The target is an ABC transporter domain-containing protein from Pseudomonadota. Its site spans helices, strands and loops, and mixes exposed leucines and tryptophans with charged side chains, chiefly arginines.

Target sequence: MNDVPGPAAAPPAPAIQVCDAAIGFGGRLLFSALSMQAPGGMTTCLLGPSGVGKSSLLRLIAGLLAGTGTVTADDGKPLSGRIAWMGQQDLLLPWASVLENVTLGVTLRGGRVGATERARAMALLNNVGLGDRAGDRPDALSGGMRQRAALARTLFEDRPIVLMDEPFSALDAITRLDMQDLAARLLCDRTVIMVTHDPMEALRLGHQVLVLTGSPARLSTPLTPAGDTPRPPDQHALLTQQGELLSRLRGGETAV

Starting minibinder, 64 residues: MKTIELQLFEYAFVTIKGKEGVKNALRKLKKFKDKKEALEFYEAVKEELGSEDKYVKALKKELE

In silico complex, binder last:
């Protein structure tokens, strides 16, 4: 029973601040003097063209990529150890079952996957349409099924910070909407940064949408769509804002 | 393209608190097959733990 004030009384997920970040690769500067904030308990979507530096910025925030500048949480604690990570590749261990992949974090932390963990992992697998695949190895899965397994693992972690790189990109249109709805519900009140190439996805799920364009890349003024997430994809306001985002992506960054 | 080993280390690094996550990943580490990706991982580990850390030094030696 939800009379216990657990989820509603849980400590707020921290805001993340990036200050004056710079990254270069092979002598090429991706971005410099880049600053942004991901508000606590909210989803920030990062849009941009392929190769602009979206994944590198996400990896810098995760602590996986060295750069200059600072990445801090507003509670003064490190981000490391508090992150549910869904990278560009699915990280499905080929020698492990789908269920074992979903519960990977428990194993890495030295814990045992008991009945409670298995039941929760099975519920997530059912929610992503893989309940009858829990015993399969990853080589039995299609690319879309692999992405849904990786999404289930990310949701299983139940972490205050969630960093995701194109988490829905391999899914067909109907499955994508269903998975977006699921993620929005389960990631409510988490601090989420999601890299996507799909403007409508960002408008459906983002409390804040940032566009990264140019070379060296720069962040746009934030767009903050109205209404609760996930937003219905047929809202007229979102269709207008989609046009604006597409224009920013094609014409480069424009300050308003 | 990252190997499964590098992907596993990256996942362990971000999901397990600080030095303990890296230590667990190093204990399970298989030999890296791509020096460029191994170097990227080394730089991230070094930034988190510091260049004087014994696991950072061990990883550096593996890259040589």
């Amino acid at each position: 029973m939800n009379d216990v004030p657990g989820p509603a009384a849980a400590p707020p997920a921290p805001a993340i601040q990036v200050c004056d970040a710079a990254i270069g690769f092979g002598g090429r500067l991706l971005f410099s003097a880049l600053s942004m904030q991901a508000p606590g308990g909210m989803t920030t979507c990062l849009l941009g063209p392929s190769g602009v530096g979206k994944s590198s910025l996400l990896r810098l925030i995760a602590g996986l990529l060295a750069g200059t500048g600072t990445v801090t949480a507003d509670d003064g604690k490190p981000l490391s150890g508090r992150i549910a990570w869904m990278g560009q590749q699915d990280l499905l261990l080929p020698w492990a079952s789908v269920l074992e992949n979903v519960t990977l974090g428990v194993t890495l932390r030295g814990g045992r996957v008991g009945a409670t963990e298995r039941a929760r992992a099975m519920a997530l697998l059912n929610n992503v349409g893989l309940g009858d695949r829990a015993g399969d190895r990853p080589d039995a899965l299609s690319g879309g099924m692999r992405q849904r397994a990786a999404l289930a693992r990310t949701l299983f972690e139940d972490r205050p910070i969630v960093l995701m790189d194109e988490p829905f990109s391999a899914l067909d249109a109907i499955t994508r909407l269903d998975m977006q709805d699921l993620a929005a519900r389960l990631l409510c009140d988490r601090t989420v940064i999601m890299v996507t190439h799909d403007p409508m996805e960002a408008l459906r799920l983002g409390h804040q949408v940032l566009v990264l364009t140019g070379s060296p890349a720069r962040l746009s003024t934030p767009l903050t769509p109205a209404g609760d997430t996930p937003r219905p994809p047929d809202q007229h306001a979102l269709l207008t804002q989609q046009g604006e985002l597409l224009s920013r992506l094609r014409g480069g960054e424009t300050a308003v | 393209m990252k190997t499964i080993e590098l992907q596993l280390f990256e996942y362990a690094f971000v999901t397990i608190k600080g030095k303990e996550g890296v230590k667990n990943a190093l204990r399970k580490l298989k030999k890296f097959k791509d020096k460029k990706e191994a170097l990227e991982f080394y730089e991230a580990v070094k930034e988190e733990l510091g260049s004087e850390d014994k696991y950072v030094k061990a990883l550096k030696k593996e890259l040589e």

All structures and binding effects described here were computed, and none was measured. Each round was compared with the reference, the best design up to that point, which was initially the starting binder.

Round 1 made E10->L and F13->N in the binder's first helix. Both original residues touched target L64, and E10 formed a salt bridge with target R59. Predicted affinity fell. The variant could not be placed reliably, but losing either the charge pair or the aromatic packing may have contributed.

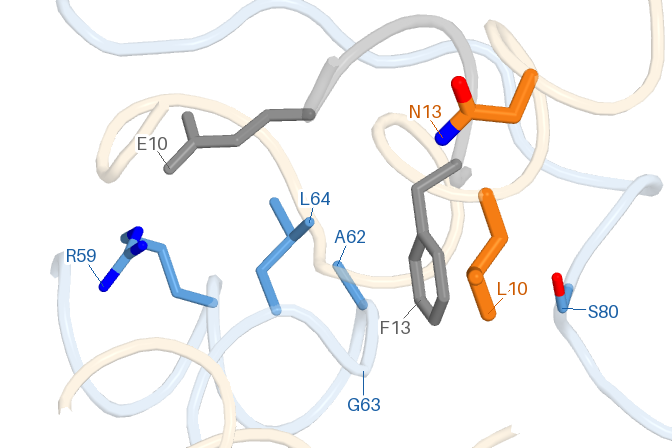
E10->L and F13->N overlaid on the earlier pose near target R59 and L64, with old side chains gray, new ones orange and target residues blue. These views use one predicted model apiece and draw its polar contacts as dashes; the description keeps to bonds found in a majority of the models.

Round 2 combined Y11->W and T15->P in the same helix. Y11 lay against target L91, L104, L108 and R153 and hydrogen-bonded to E157, while T15 made a backbone hydrogen bond to target R159. Predicted binding was essentially unchanged, and the reference stayed. The binder adopted a different pose, with W11 against target W95 and L108 and P15 lacking a steady partner, so the tie did not show that the original arrangement tolerated these residues.

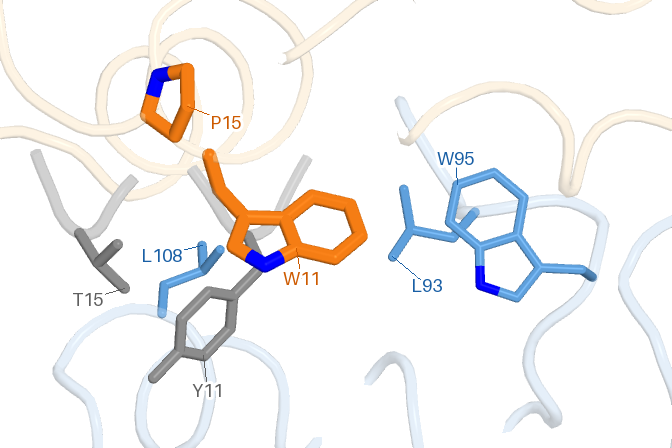
Y11->W and T15->P near target L93, W95 and L108, with the old binder overlaid on the new pose.

Round 3 introduced K28->L in the second helix and L49->Y in the third. K28 had only grazed target T107 and L108, and L49 had no lasting contact. The predicted effect was positive, and both changes were kept. L28 rested on target T107, Y49 reached target L64, and binder L8 gained contact with target L104. Broader nonpolar packing probably helped, although neither change was tested alone.

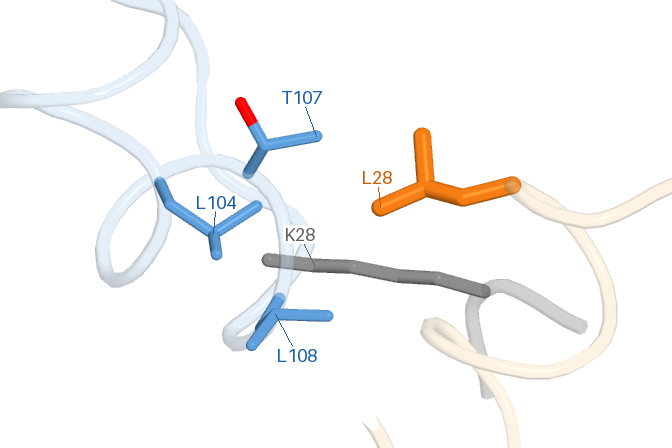
K28->L near target L104, T107 and L108, with the old binder overlaid on the new pose.

In round 4, Y11->D and T15->F replaced the tyrosine nestled among the target's leucines and the threonine touching target E157 and R159. A large predicted loss followed, and no dependable pose emerged. Aspartate would give up the ring's packing and bring negative charge near target E157, though the bulky phenylalanine may also have interfered.

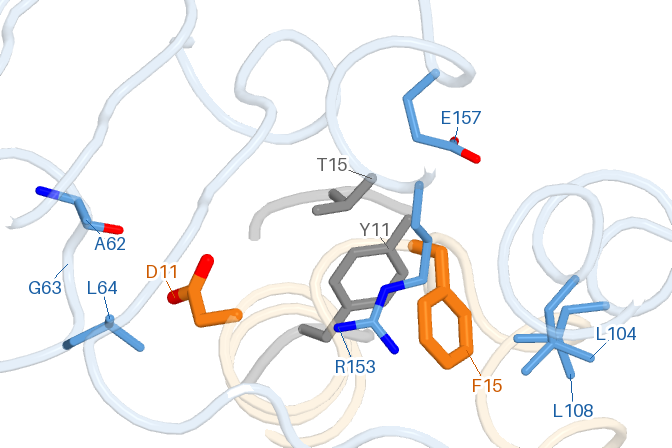
Y11->D and T15->F with target L104, L108, R153 and E157.

Round 5 tested Q7->I and L8->N in the first helix. Q7 had touched target Q89 and L91 and hydrogen-bonded to the L91 backbone, while L8 met target L91, L104 and L108. The pair was predicted to weaken binding greatly. The binder's position was uncertain, but isoleucine cannot make that side-chain bond, and polar asparagine is probably a poor partner for a leucine patch.

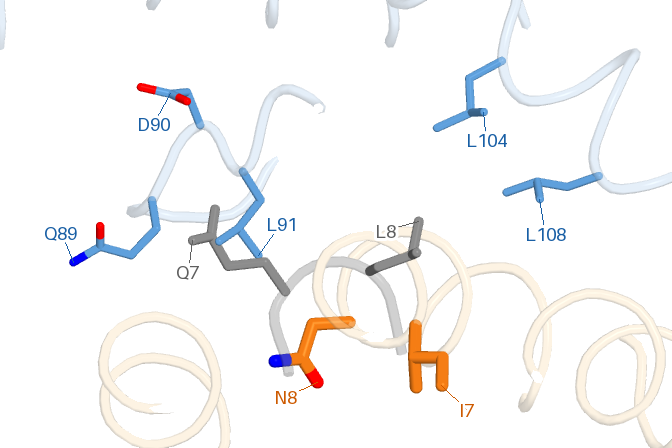
Q7->I and L8->N with target Q89, L91, L104 and L108.

Round 6 paired A12->L with V14->E, also in the first helix. A12 lightly brushed target L108, whereas V14 sat against target A62, L64, I83 and W85. These changes were expected to hurt. No clear pose was obtained, and the cost of burying a carboxylate in the valine's nonpolar surroundings is one plausible cause.

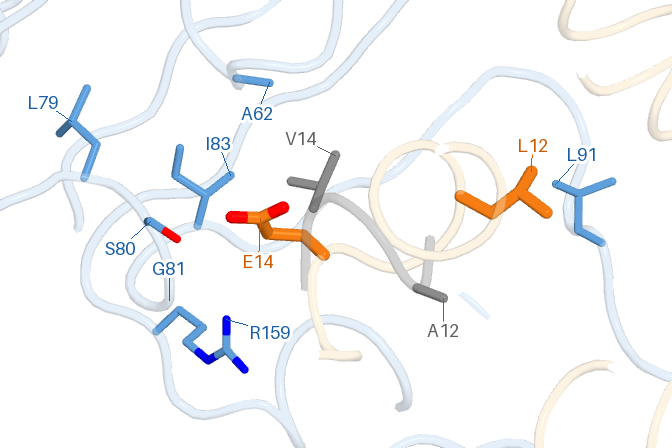
A12->L and V14->E with target A62, I83, L91 and R159.

Round 7 made the single change D53->N, at a binder loop residue in marginal contact with target L64. Predicted affinity rose, and the variant became the reference. N53 hydrogen-bonded to the backbone of target L64, perhaps because an amide can donate a hydrogen bond where a carboxylate can only accept.

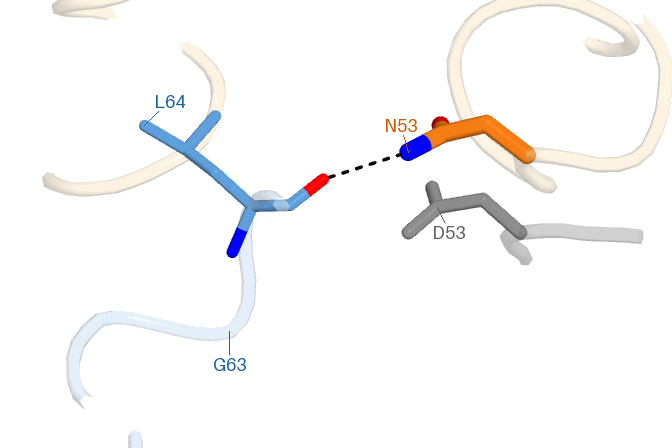
D53->N beside target G63 and L64.

Round 8 brought K2->Q near the binder's N terminus and G21->M in its second helix. K2 made a backbone hydrogen bond to target Q89 and lay near the like charge of target R59, while G21 skimmed target L108. The result was a predicted gain, and both changes were carried forward. Q2 kept the backbone bond, M21 still only skimmed L108, and binder T15 gained a hydrogen bond to the target W85 backbone. Reduced repulsion or methionine's greater helix preference could have been responsible.

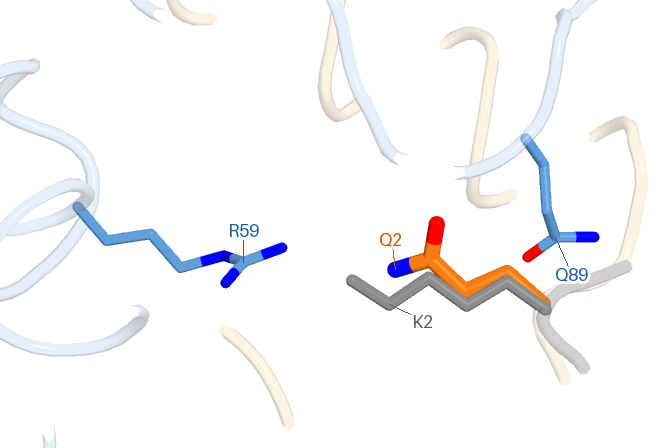
K2->Q beside target R59 and Q89.

Round 9 altered the second helix with M21->I and L28->F. M21 was at the fringe of target L108, and L28 lay against target L93, T107 and L108. Predicted affinity fell sharply. I21 had no persistent contact and F28 no longer met T107, although binder F13 picked up target G63. The rigid ring may have fitted less well than leucine, or the branched isoleucine may have strained the helix.

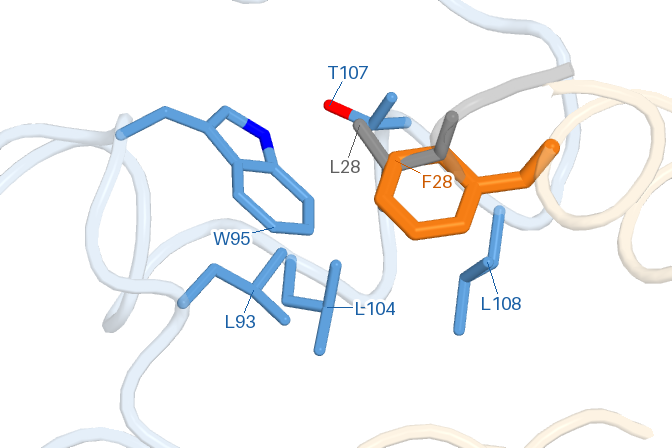
L28->F with target L93, W95, T107 and L108.

Round 10 tried I16->L in the loop after the first helix, where isoleucine contacted target G105, L108 and R109. The predicted effect was negative. L16 touched the same residues, and binder F13 again reached target G63, so the contacts did not explain the loss.

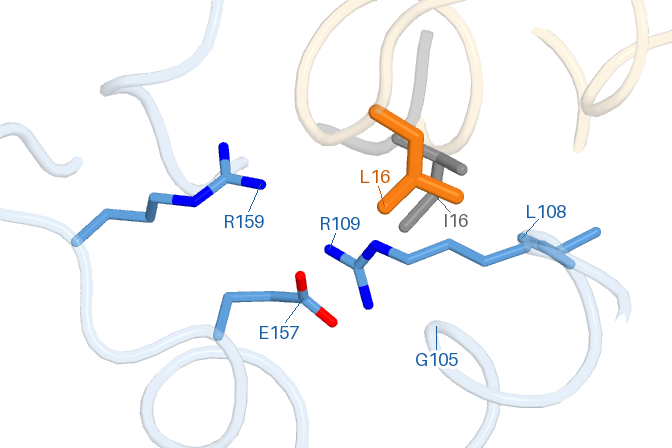
I16->L with target G105, L108 and R109.

Round 11 joined T15->K to N24->Y. T15 had touched target A84 and E157 and hydrogen-bonded with W85 and R159, while N24, in the second helix, lay on target L108 and bonded to its backbone. The combination was expected to hurt badly. It yielded no trustworthy pose, possibly because larger side chains could not fit where small polar ones had approached the target's main chain.

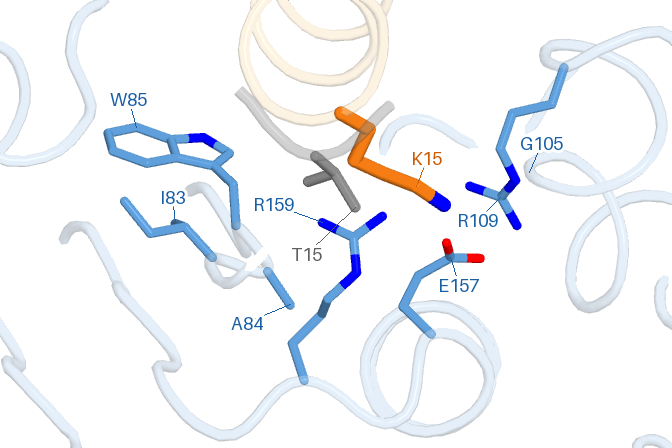
T15->K with target A84, W85, R109, E157 and R159.

In round 12, Q7->L replaced the glutamine bonded to the target L91 backbone, and A12->M replaced the alanine at the edge of target L108. Binding was predicted to weaken substantially. L7 still touched target Q89 and L91 but lacked the hydrogen bond, and M12 remained peripheral. Binder Q2 also lost its bond to Q89, and binder L8 its contact with L91. The glutamine may have held this stretch in register, though its role was not isolated.

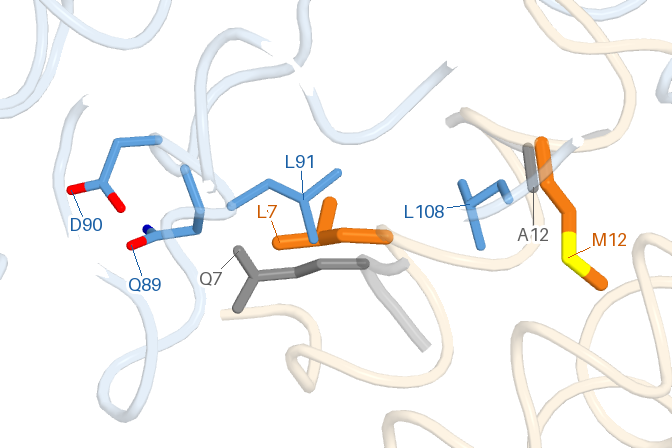
Q7->L and A12->M with target Q89, L91 and L108.

Round 13 reversed a charge with E10->K. The glutamate had paired with target R59, rested on target L64 and W85, and hydrogen-bonded to W85. The predicted effect was strongly negative. No reliable placement was found, consistent with a salt bridge giving way to repulsion between the lysine and target R59.

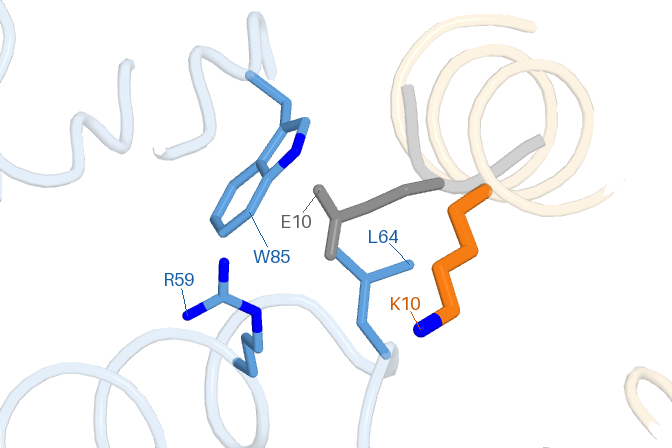
E10->K with target R59, L64 and W85.

Round 14 combined Q2->K, a return to the starting residue, with I16->S. Q2 had a backbone bond to target Q89, and I16 lay against target G105, L108 and R109. A large predicted gain made this variant the reference. S16 stayed against L108 and R109 and hydrogen-bonded to R109, while K2 kept the Q89 bond and again sat near target R59. Binder I4 reached target P94, and binder A12 settled onto target L108. Binder T15 exchanged its contacts with target W85 and E157 for a backbone bond to R109. A small hydroxyl side chain plausibly let the loop engage the arginine, but the serine was never tested alone.

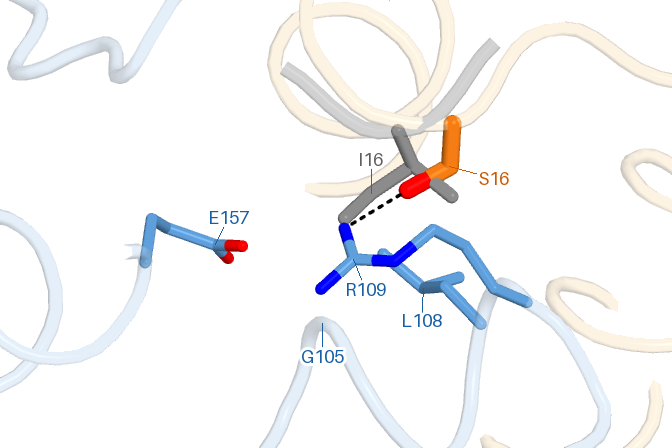
I16->S with target G105, L108, R109 and E157.

Round 15 applied Q7->I and E10->F to the glutamine bonded to target L91 and the glutamate bonded to target R59 and W85. Predicted affinity fell steeply. Neither new residue held a steady contact, and the pose shifted: binder M1, K2 and I4 lost contacts at target Q89 and L91, while binder L28 and K31 leaned on target W95 and binder F32 on target P94. Without its polar anchors, the first helix probably slipped.

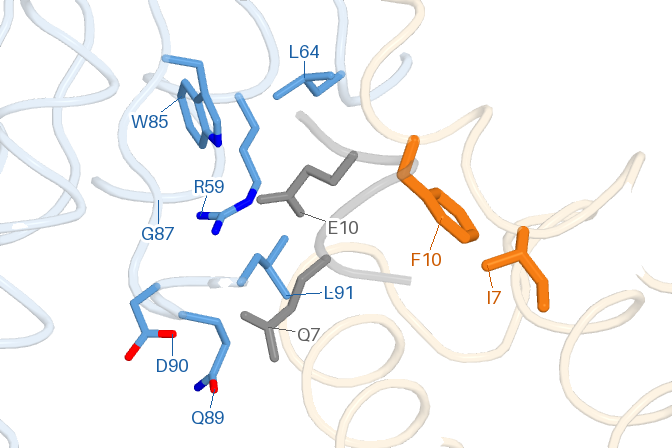
Q7->I and E10->F with target R59, W85, Q89 and L91.

Round 16 examined Y11->W alone. The tyrosine was surrounded by target W85, L91, L104, L108, R153 and E157, and hydrogen-bonded to E157. The change was predicted to weaken binding markedly. W11 kept those neighbors and added target G105, but bonded to the W85 backbone instead of E157. Binder M1 and K2 lost their hold on target Q89, as did binder I4 on target P94. The larger ring may have displaced the N-terminal end while sacrificing a well-placed hydroxyl.

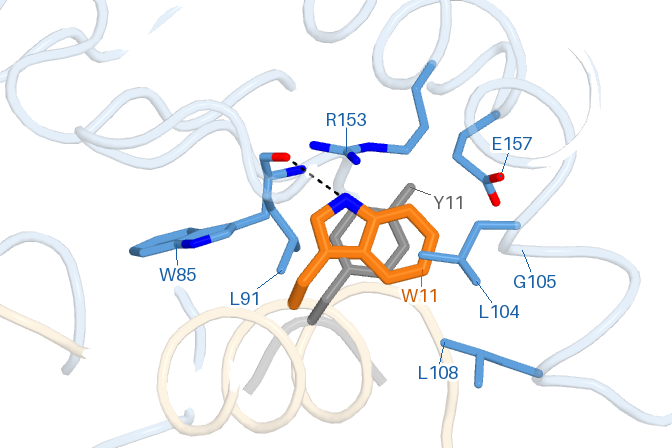
Y11->W with target W85, L104, L108, R153 and E157.

Round 17 made L8->M and K30->R. L8 had packed against target L91, L104 and L108, and K30, in a binder loop, against target W95. The predicted loss was large. R30 remained on W95, while M8 traded target L91 for L93. Binder E10 lost target W85 and binder I4 lost target P94, even as binder Y49 gained target R59 and L65. The longer methionine may have reseated the first helix, although the arginine could also have contributed.

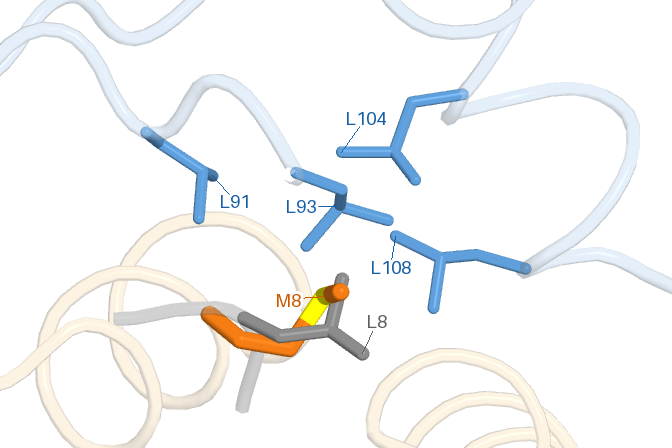
L8->M with target L91, L93, L104 and L108.

The best design overall came from round 14 and was predicted to bind far more strongly than the start. It carried I16->S, G21->M, K28->L, L49->Y and D53->N.

Final sequence: MKTIELQLFEYAFVTSKGKEMVKNALRLLKKFKDKKEALEFYEAVKEEYGSENKYVKALKKELE

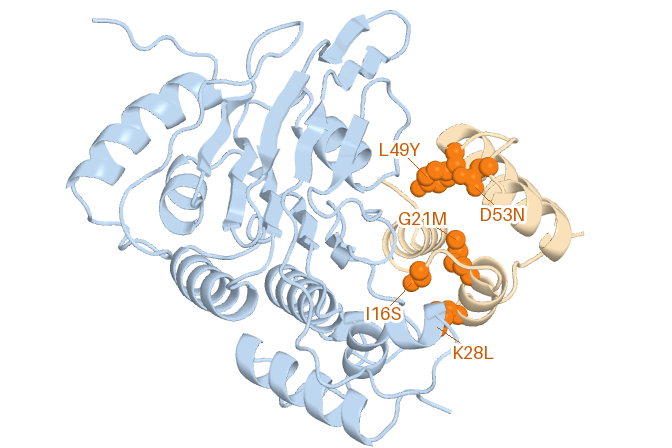
The whole final complex, with the target pale blue, the binder pale orange and side chains that differ from the start as orange spheres.

The predictions favored an interface carried by the binder's first helix, with polar anchors set among nonpolar contacts. The anchors were glutamine at position 7 for the target L91 backbone, glutamate at 10 for target R59 and W85, and tyrosine at 11 for target E157 and the nearby leucines. Aliphatic residues at binder positions 4, 8 and 14 covered the hydrophobic surface around them. The preferred designs also had small polar residues at 15, 16, 24 and 53 for hydrogen bonding, leucine at 28 against target T107 and L108, and tyrosine at 49 against target L64, although much of this evidence came from paired changes.

Single changes argued most directly against lysine at binder position 10, tryptophan at 11 and leucine at 16. Paired changes suggested also avoiding nonpolar replacements at 7 and 10, polar or charged residues at 8 and 14, and bulkier side chains at 15, 24 and 28.